The target is a bacterial ferrous iron transporter FeoA-like domain-containing protein.

Target sequence: MKEHRSIRQMAVGEKACIARISAEGELGRRIRDMGLVPGAEVEIVGRAPLNDPVALRLKGFTLSLRNNEADYLFVAKRNGDQA

Starting nanobody, numbered sequentially along the chain: QVQLQESGGGLVQAGGSLRLSCAASGSISSIYIEGWYRQAPGKEREFVAGIDSGGSTYYADSVKGRFTISRDNAKNTVYLQMNSLKPEDTAVYYCAVLELPPPSGGSYLGLVKEYWGQGTQVTVSS

The two are predicted to dock like this:
């Protein structure tokens, strides 16, 4: 039912792990090439005006995604994370 | 290229207040996010507060209601007002600017350019 949340549902400052990526083809390849893969830890570090795009922090760098790109990314709580 | 200089850290008793400042110099694009992060010894760096180029503010749950971020565009300076300080707030506080890439072909999937200050120590004694 709800073990995997959309990136859109995350609050700014919230941390999580990518659990599933539903994108295929060229978009899926670009997402993976940028390090957005199952198990990767991500943090919402901000959203641009009008809430699009979103800035996601990974280990060592930060990525910008539009909402329609972020809709392919689903997350779960980090192990040991107090939230 | 952007340079950031933090100030305002120090030692304060629990329940007290401090105001951090982050002065920016250099040029920043029209789409950016400014913020404060902190790192305590032995812990990972964590988000504290942010403000985007349109003025919307964001806070970590642990500081909501106690900390306020604001920006003075004329001085190119971001402030963090920290009230009701707790020993758990003890950390080195870092100012950051996250410069988002301009949209290209309707896609924003790309690297965000990060600029960081040197950090200022905040110590909250019990």
């Amino acid at each position: 039912m709800k073990e995997h949340r959309s990136i859109r549902q995350m609050a700014v400052g919230e941390k999580a792990c990518i659990a599933r990526i539903s994108a295929e083809g060229e978009l899926g390849r670009r997402i993976r090439d940028m390090g957005l893969v199952p198990g990767a830890e991500v943090e919402i570090v901000g959203r641009a005006p009008l809430n699009d795009p979103v800035a996601l922090r990974l280990k060592g760098f930060t990525l910008s995604l539009r909402n329609n790109e972020a809709d392919y990314l689903f997350v779960a709580k980090r192990n040991g994370d107090q939230a | 290229q952007v340079q950031l200089q933090e100030s305002g850290g120090g030692l304060v008793q629990a329940g007290g207040s401090l105001r951090l400042s982050c002065a920016a110099s250099g040029s920043i694009s029209s789409i950016y996010i400014e913020g404060w992060y902190r790192q305590a010894p032995g812990k990972e760096r964590e988000f504290v507060a942010g403000i985007d180029s349109g003025g919307s503010t964001y806070y970590a749950d642990s500081v909501k209601g106690r900390f306020t971020i604001s920006r003075d565009n004329a001085k190119n300076t971001v402030y963090l007002q920290m009230n009701s300080l707790k020993p758990e707030d003890t950390a080195v506080y870092y100012c950051a600017v996250l410069e988002l890439p301009p949209p290209s072909g309707g896609s924003y999937l790309g690297l965000v350019k990060e600029y960081w200050g040197q950090g200022t120590q905040v110590t909250v004694s019990s």

All structures and changes in binding described here are computed predictions, not measurements.

What happens when the binder's CDR3 loop receives the edit Tyr108Val?

Prediction: The edit is neutral, and the starting design remains the incumbent. Tyr108 rests against target Pro53 and Arg66, and its backbone hydrogen-bonds to Ser64. The smaller valine touches only target Glu69, and neighbouring binder residues lose hydrogen bonds. The contacts do not explain why these losses are tolerated.

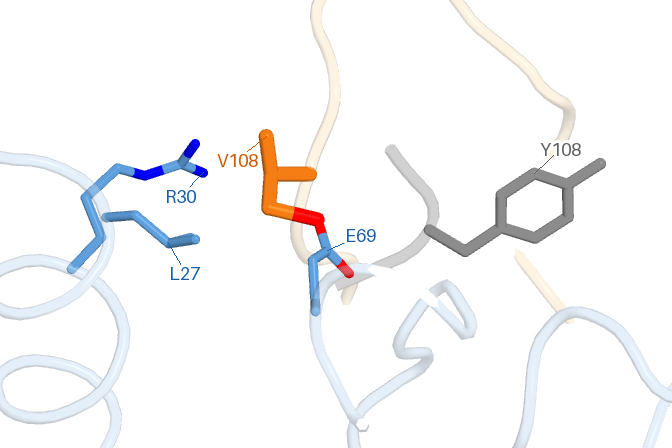
Tyr108Val near target Arg30 and Glu69, with the old side chain in gray (overlaid on the new pose), the new one in orange and target residues in blue. The close-ups each come from a single predicted structure, whose polar contacts are dashed; the text goes by what most predictions agree on, which may be fewer bonds.

How does Asp52Leu, in CDR2, compare with the incumbent?

Prediction: This mutant is deleterious and is set aside. Asp52 lies against target Pro49, whereas leucine meets Arg47 instead, and binder Tyr108 loses touch with target Pro53. A small polar side chain may suit this spot better than a hydrophobic one.

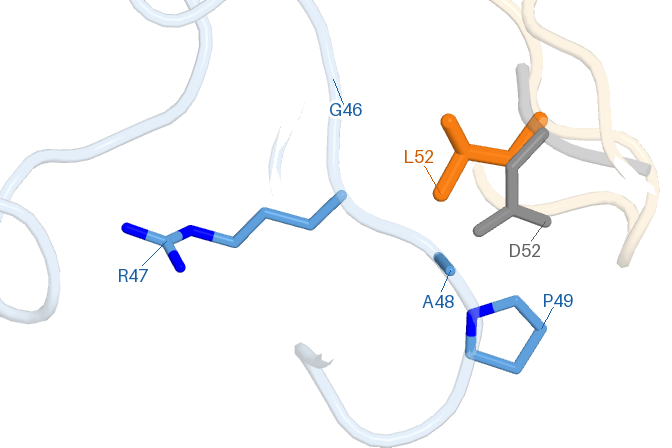
Asp52Leu beside target Arg47, Ala48 and Pro49.

Does shortening a CDR1 side chain with Ile33Val matter?

Prediction: The effect is neutral, so Ile33 stays. Both residues sit against Gly46 in a target strand. Valine is also hydrophobic and beta-branched, which probably lets it cover the same surface with one carbon fewer.

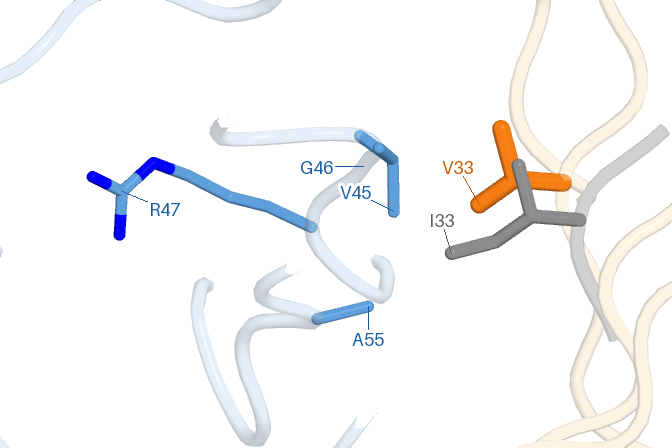
Ile33Val with target Val45, Gly46, Arg47 and Ala55.

What does Leu109Pro do in CDR3?

Prediction: It is expected to be beneficial, and the mutant becomes the incumbent. Leucine contacts target Arg30, Met34 and Leu65, with backbone hydrogen bonds to Ser64 and Glu69. Proline gives up those bonds and nestles against Leu65 and Glu69, while binder Tyr108 now bonds to target Ser64 through its side chain and to Arg30 through its backbone. Proline restricts the backbone and may hold the loop in a shape that seats the tyrosine better.

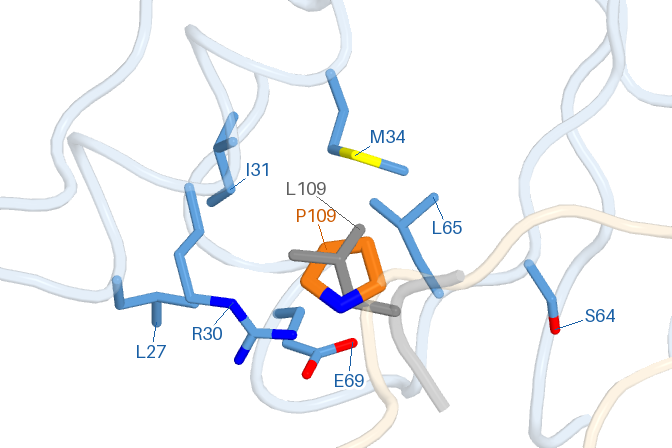
Leu109Pro among target Arg30, Met34, Leu65 and Glu69.

What follows from placing another proline next door, with Gly110Pro?

Prediction: The edit comes out neutral and is not kept. Proline preserves glycine's backbone hydrogen bond with target Ser64 and adds contact with Met34. Binder Tyr108 also reaches Met34 but leaves target Pro53, so gains and losses may cancel.

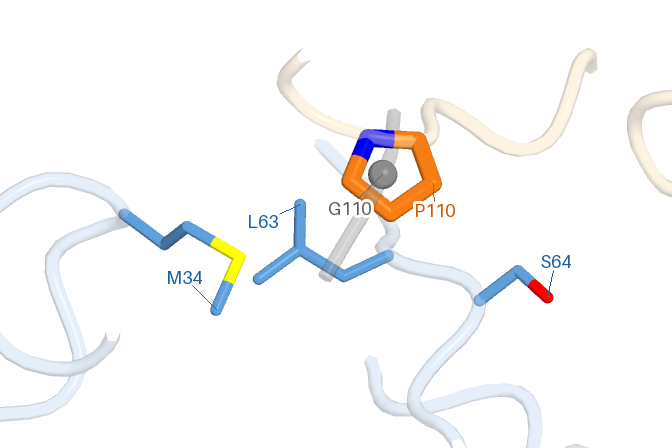
Gly110Pro next to target Met34, Leu63 and Ser64.

How does a negative charge fare in CDR3, introduced by Tyr108Asp?

Prediction: The change is deleterious. In the incumbent, Tyr108 spreads across target Pro53, Ser64, Leu65, Arg66 and Glu69 and hydrogen-bonds to Ser64. Aspartate trades this for a salt bridge with target Arg30, which apparently cannot replace the ring's broad fit.

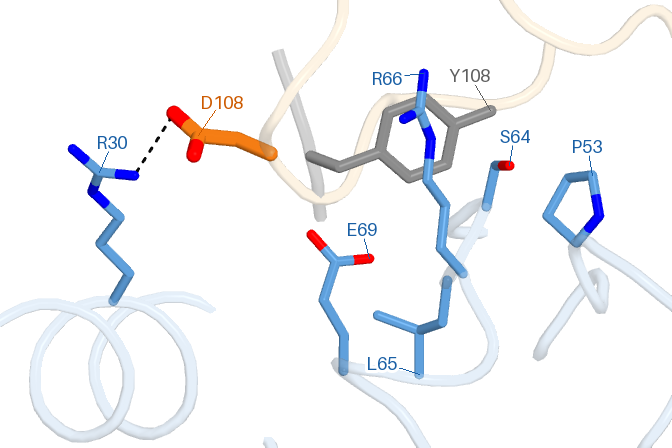
Tyr108Asp with target Arg30, Pro53, Ser64 and Arg66.

What about a flexible, nonpolar side chain there, Tyr108Met?

Prediction: Methionine is deleterious as well, and tyrosine stays. It leans on target Arg30 and makes a backbone hydrogen bond to Glu69, leaving the patch around Pro53 and Ser64. Hydrophobicity alone seems insufficient to hold that site.

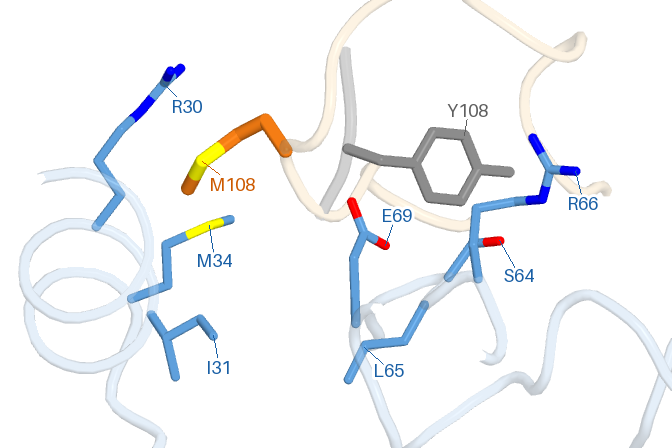
Tyr108Met near target Arg30, Ser64 and Glu69.

What is the effect of removing a CDR3 side chain with Leu100Gly?

Prediction: The result is neutral, and the incumbent stands. Leucine touches target Pro53 and Ser64, while glycine makes no lasting contact. Binder Tyr32 steps in against target Pro53 and Ala55 and hydrogen-bonds to Ser64, which may compensate.

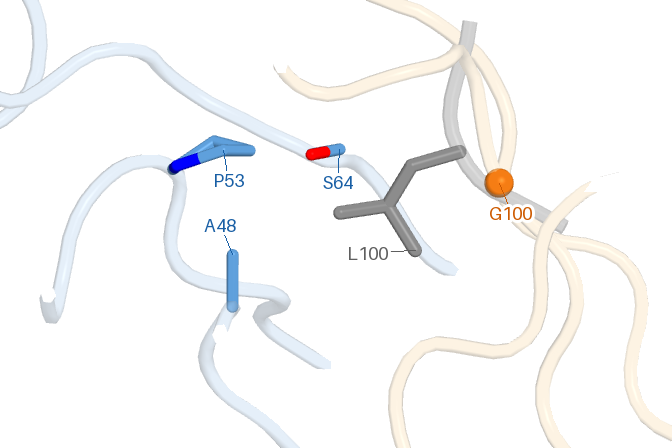
Leu100Gly with target Ala48, Pro53 and Ser64.

How does exchanging an acid for an amide in CDR2, Asp52Asn, turn out?

Prediction: The edit is beneficial and joins Pro109 in the incumbent. Asparagine keeps the contact with target Pro49 and adds a hydrogen bond to the backbone of Arg47. Its amide can donate a hydrogen bond, unlike the side chains of charged aspartate or leucine, which plausibly explains the preference.

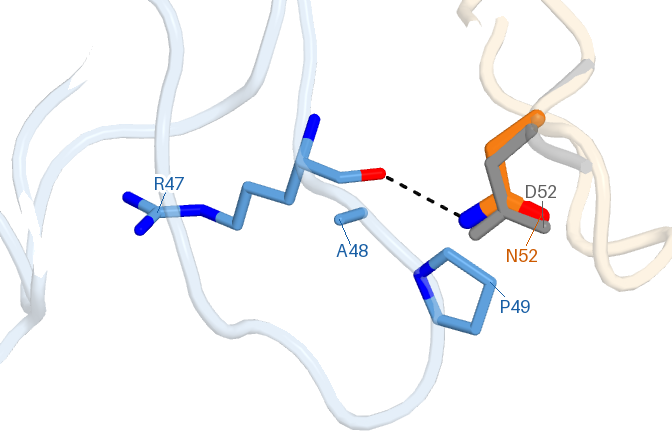
Asp52Asn beside target Arg47, Ala48 and Pro49.

What happens when Leu100Tyr puts an aromatic ring into CDR3?

Prediction: This is deleterious, so Leu100 remains. Leucine now touches only target Ser64, whereas tyrosine also reaches Pro53, Val54 and Ala55 and bonds to the backbones of Gly46 and Ala55. However, binder Tyr108 loses its hydrogen bond to Ser64, and binder Pro103 leaves target Arg66. The local gains may come at the expense of the rest of the loop.

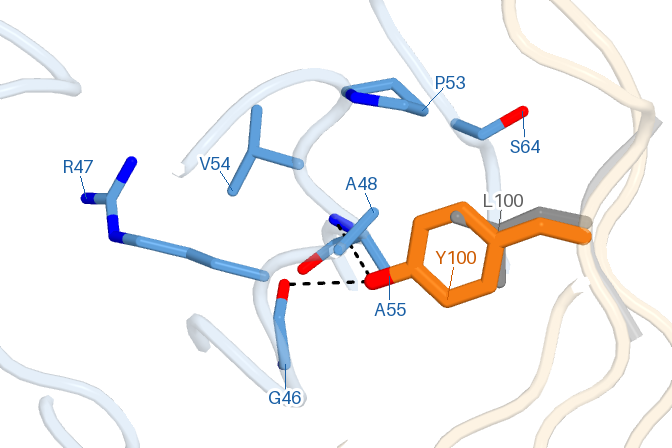
Leu100Tyr among target Gly46, Pro53, Ala55 and Ser64.

How does the larger ring of Tyr108Trp compare?

Prediction: A deleterious effect is expected. Tryptophan contacts only target Arg30, abandoning tyrosine's hydrogen bond to Ser64 and the surrounding surface. Binder Pro109 and Leu111 also part from target Glu69 and Leu63, respectively. The indole probably does not fit where the phenol does.

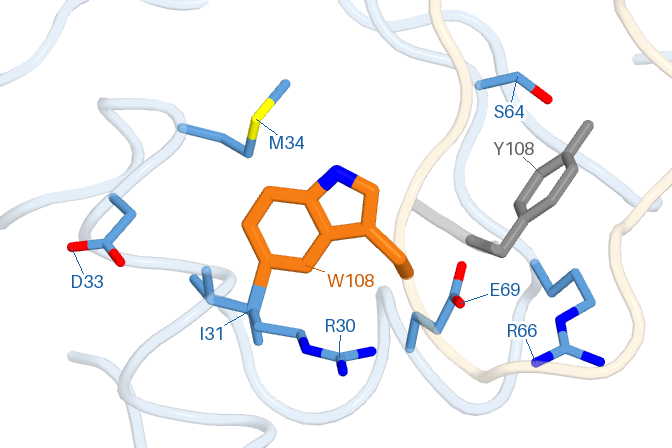
Tyr108Trp near target Arg30, Met34, Ser64 and Arg66.

What does adding a polar side chain through Gly110Asn do?

Prediction: The mutant is deleterious and is dropped. Asparagine retains glycine's backbone pairing with target Ser64 and adds a side-chain hydrogen bond to it. Yet binder Leu100 leaves Ser64, Pro103 leaves target Arg66, and Tyr108 loses its bond to target Arg30. Since proline is tolerated here, size alone is an unlikely cause; asparagine may unsettle the loop.

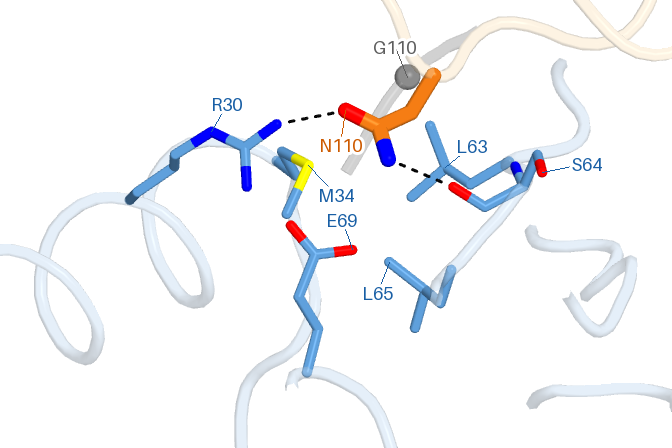
Gly110Asn with target Met34, Leu63, Ser64 and Leu65.

How does a positive charge fare, introduced by Tyr108Arg?

Prediction: Arginine is deleterious, leaving the incumbent unchanged. It gains a backbone hydrogen bond to target Glu69 but forfeits tyrosine's contacts with Pro53 and Ser64 through Arg66. It also lies close to target Arg30, where repulsion probably adds to the cost.

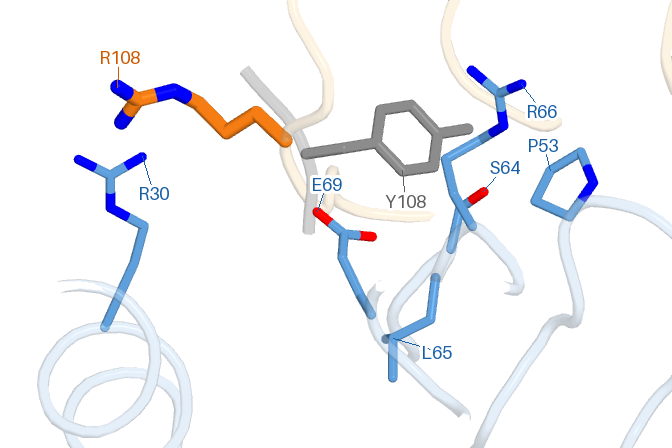
Tyr108Arg near target Arg30, Arg66 and Glu69.

What comes of Leu98Phe, near the start of CDR3?

Prediction: The edit is beneficial and is carried forward with Asn52 and Pro109. Both side chains rest on target Val45, and no contacts change elsewhere. The broader ring may cover this hydrophobic strand residue more fully, though the contacts alone do not show why it helps.

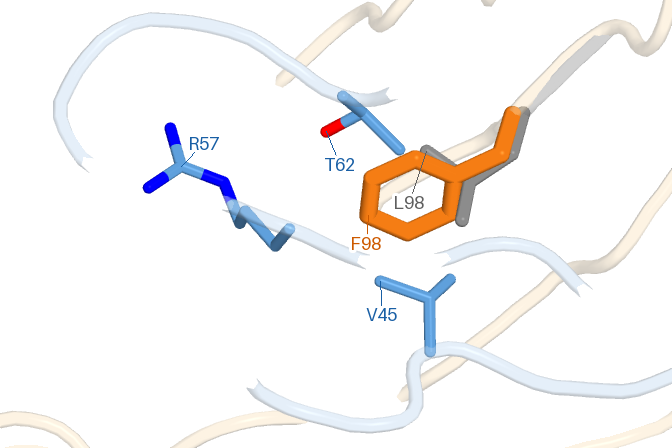
Leu98Phe with target Val45, Arg57 and Thr62.

Does Gly106Ser, in the middle of CDR3, make a difference?

Prediction: It is neutral, and glycine is retained. Neither residue holds a consistent contact with the target, and the rest of the interface is unchanged, so the added hydroxyl probably faces solvent.

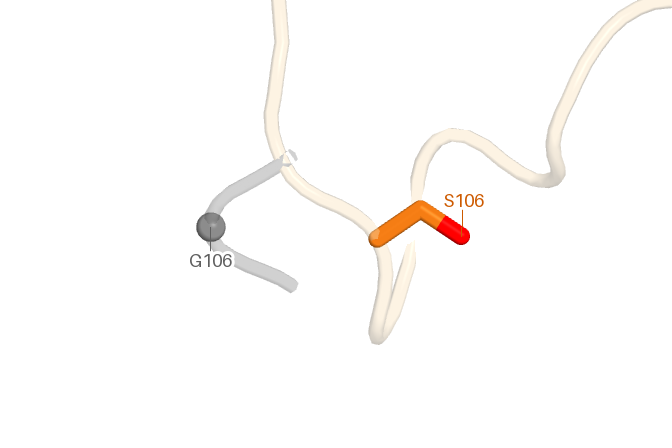
Gly106Ser, with the old binder overlaid on the new pose and no target residue near enough to draw.

What happens when Ile33Asn makes this CDR1 position polar?

Prediction: The outcome is deleterious. In the incumbent, Ile33 spans target Val45, Gly46 and Arg47, but asparagine meets only Gly46. Binder Tyr108 also loses its hydrogen bond to target Ser64. Together with the tolerance for valine, this suggests that the strand prefers a nonpolar partner.

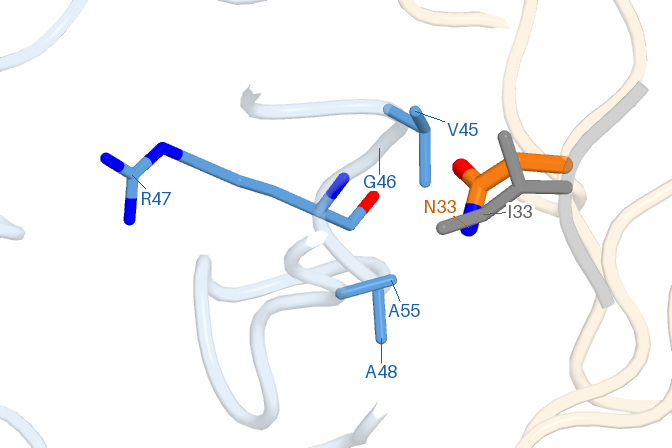
Ile33Asn against target Val45, Gly46 and Arg47.

How does restoring the original residue with Pro109Leu play out in this incumbent?

Prediction: The reversal is deleterious, so proline stays. Where proline touches target Leu65 and Glu69, leucine extends to the helix at Arg30, Ile31 and Met34. Binder Tyr108, however, loses its contact and hydrogen bond with target Ser64. This supports the idea that proline helps by positioning its neighbour.

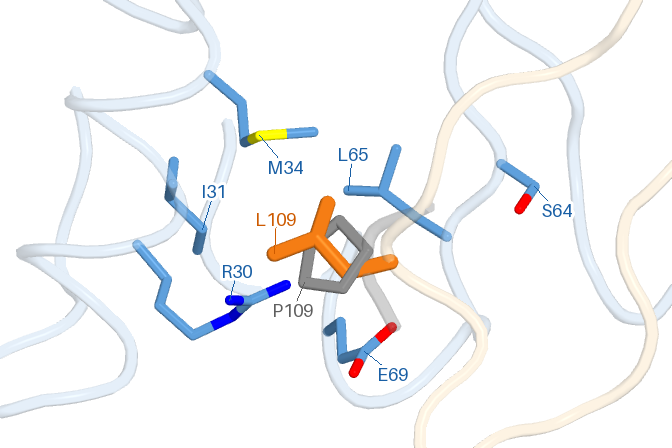
Pro109Leu among target Arg30, Ile31, Met34 and Leu65.

What does an aromatic side chain do in CDR1, with Ile33Phe?

Prediction: Phenylalanine is deleterious and is not adopted. It keeps isoleucine's contacts and adds target Ala48 and Ala55. Meanwhile, binder Pro101 leaves target Ser64, Pro103 leaves target Pro53, and Tyr108 loses its Ser64 hydrogen bond. The ring may crowd CDR3 out of position.

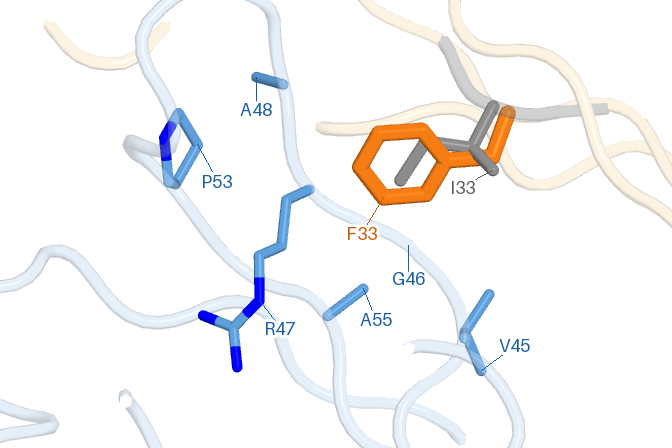
Ile33Phe with target Val45, Gly46, Ala48 and Ala55.

The best design overall combines Asp52Asn, Leu98Phe and Leu109Pro. It is predicted to bind far better than the starting nanobody, and its interface is modelled with confidence.

Final sequence: QVQLQESGGGLVQAGGSLRLSCAASGSISSIYIEGWYRQAPGKEREFVAGINSGGSTYYADSVKGRFTISRDNAKNTVYLQMNSLKPEDTAVYYCAVFELPPPSGGSYPGLVKEYWGQGTQVTVSS

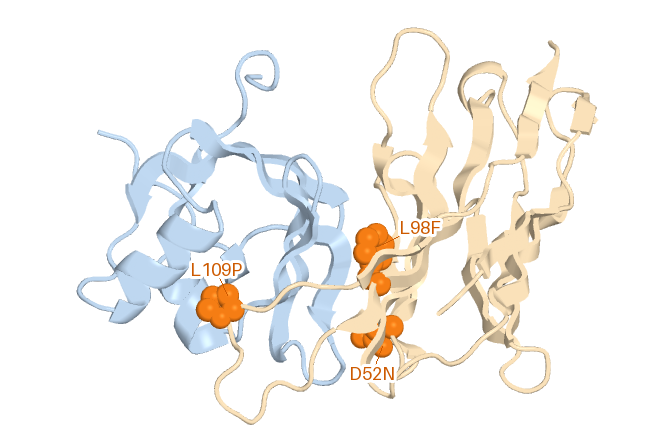
The whole final complex, with the target in pale blue, the binder in pale orange and the side chains changed by Asp52Asn, Leu98Phe and Leu109Pro as orange spheres.

The predictions favor a binder whose CDR3 runs along the target strand from Thr62 to Leu65. Binder Gly110 and Val112 pair with its backbone, Leu111 covers target Leu63, and Glu114 forms a salt bridge with target Arg57. In the framework, binder Glu44 pairs with target Lys15 and Arg78, while Phe47 and Tyr58 cover target Val12. Of these binder positions, only 110 is probed by edits.

The favored side chains are proline at 109 and, beside it, tyrosine at 108 to reach target Pro53 and hydrogen-bond to Ser64. Along the target's Val45 to Pro49 stretch, the predictions favor phenylalanine at binder position 98, a compact branched hydrophobic residue at 33, and a small hydrogen-bond donor, asparagine, at 52. They argue against replacing Tyr108 once Pro109 is present, and against leucine at 52, asparagine at 33 or 110, and aromatic rings at 33 or 100. Extra contacts at one position tend not to improve predicted binding when Tyr108 loses its hold on target Ser64.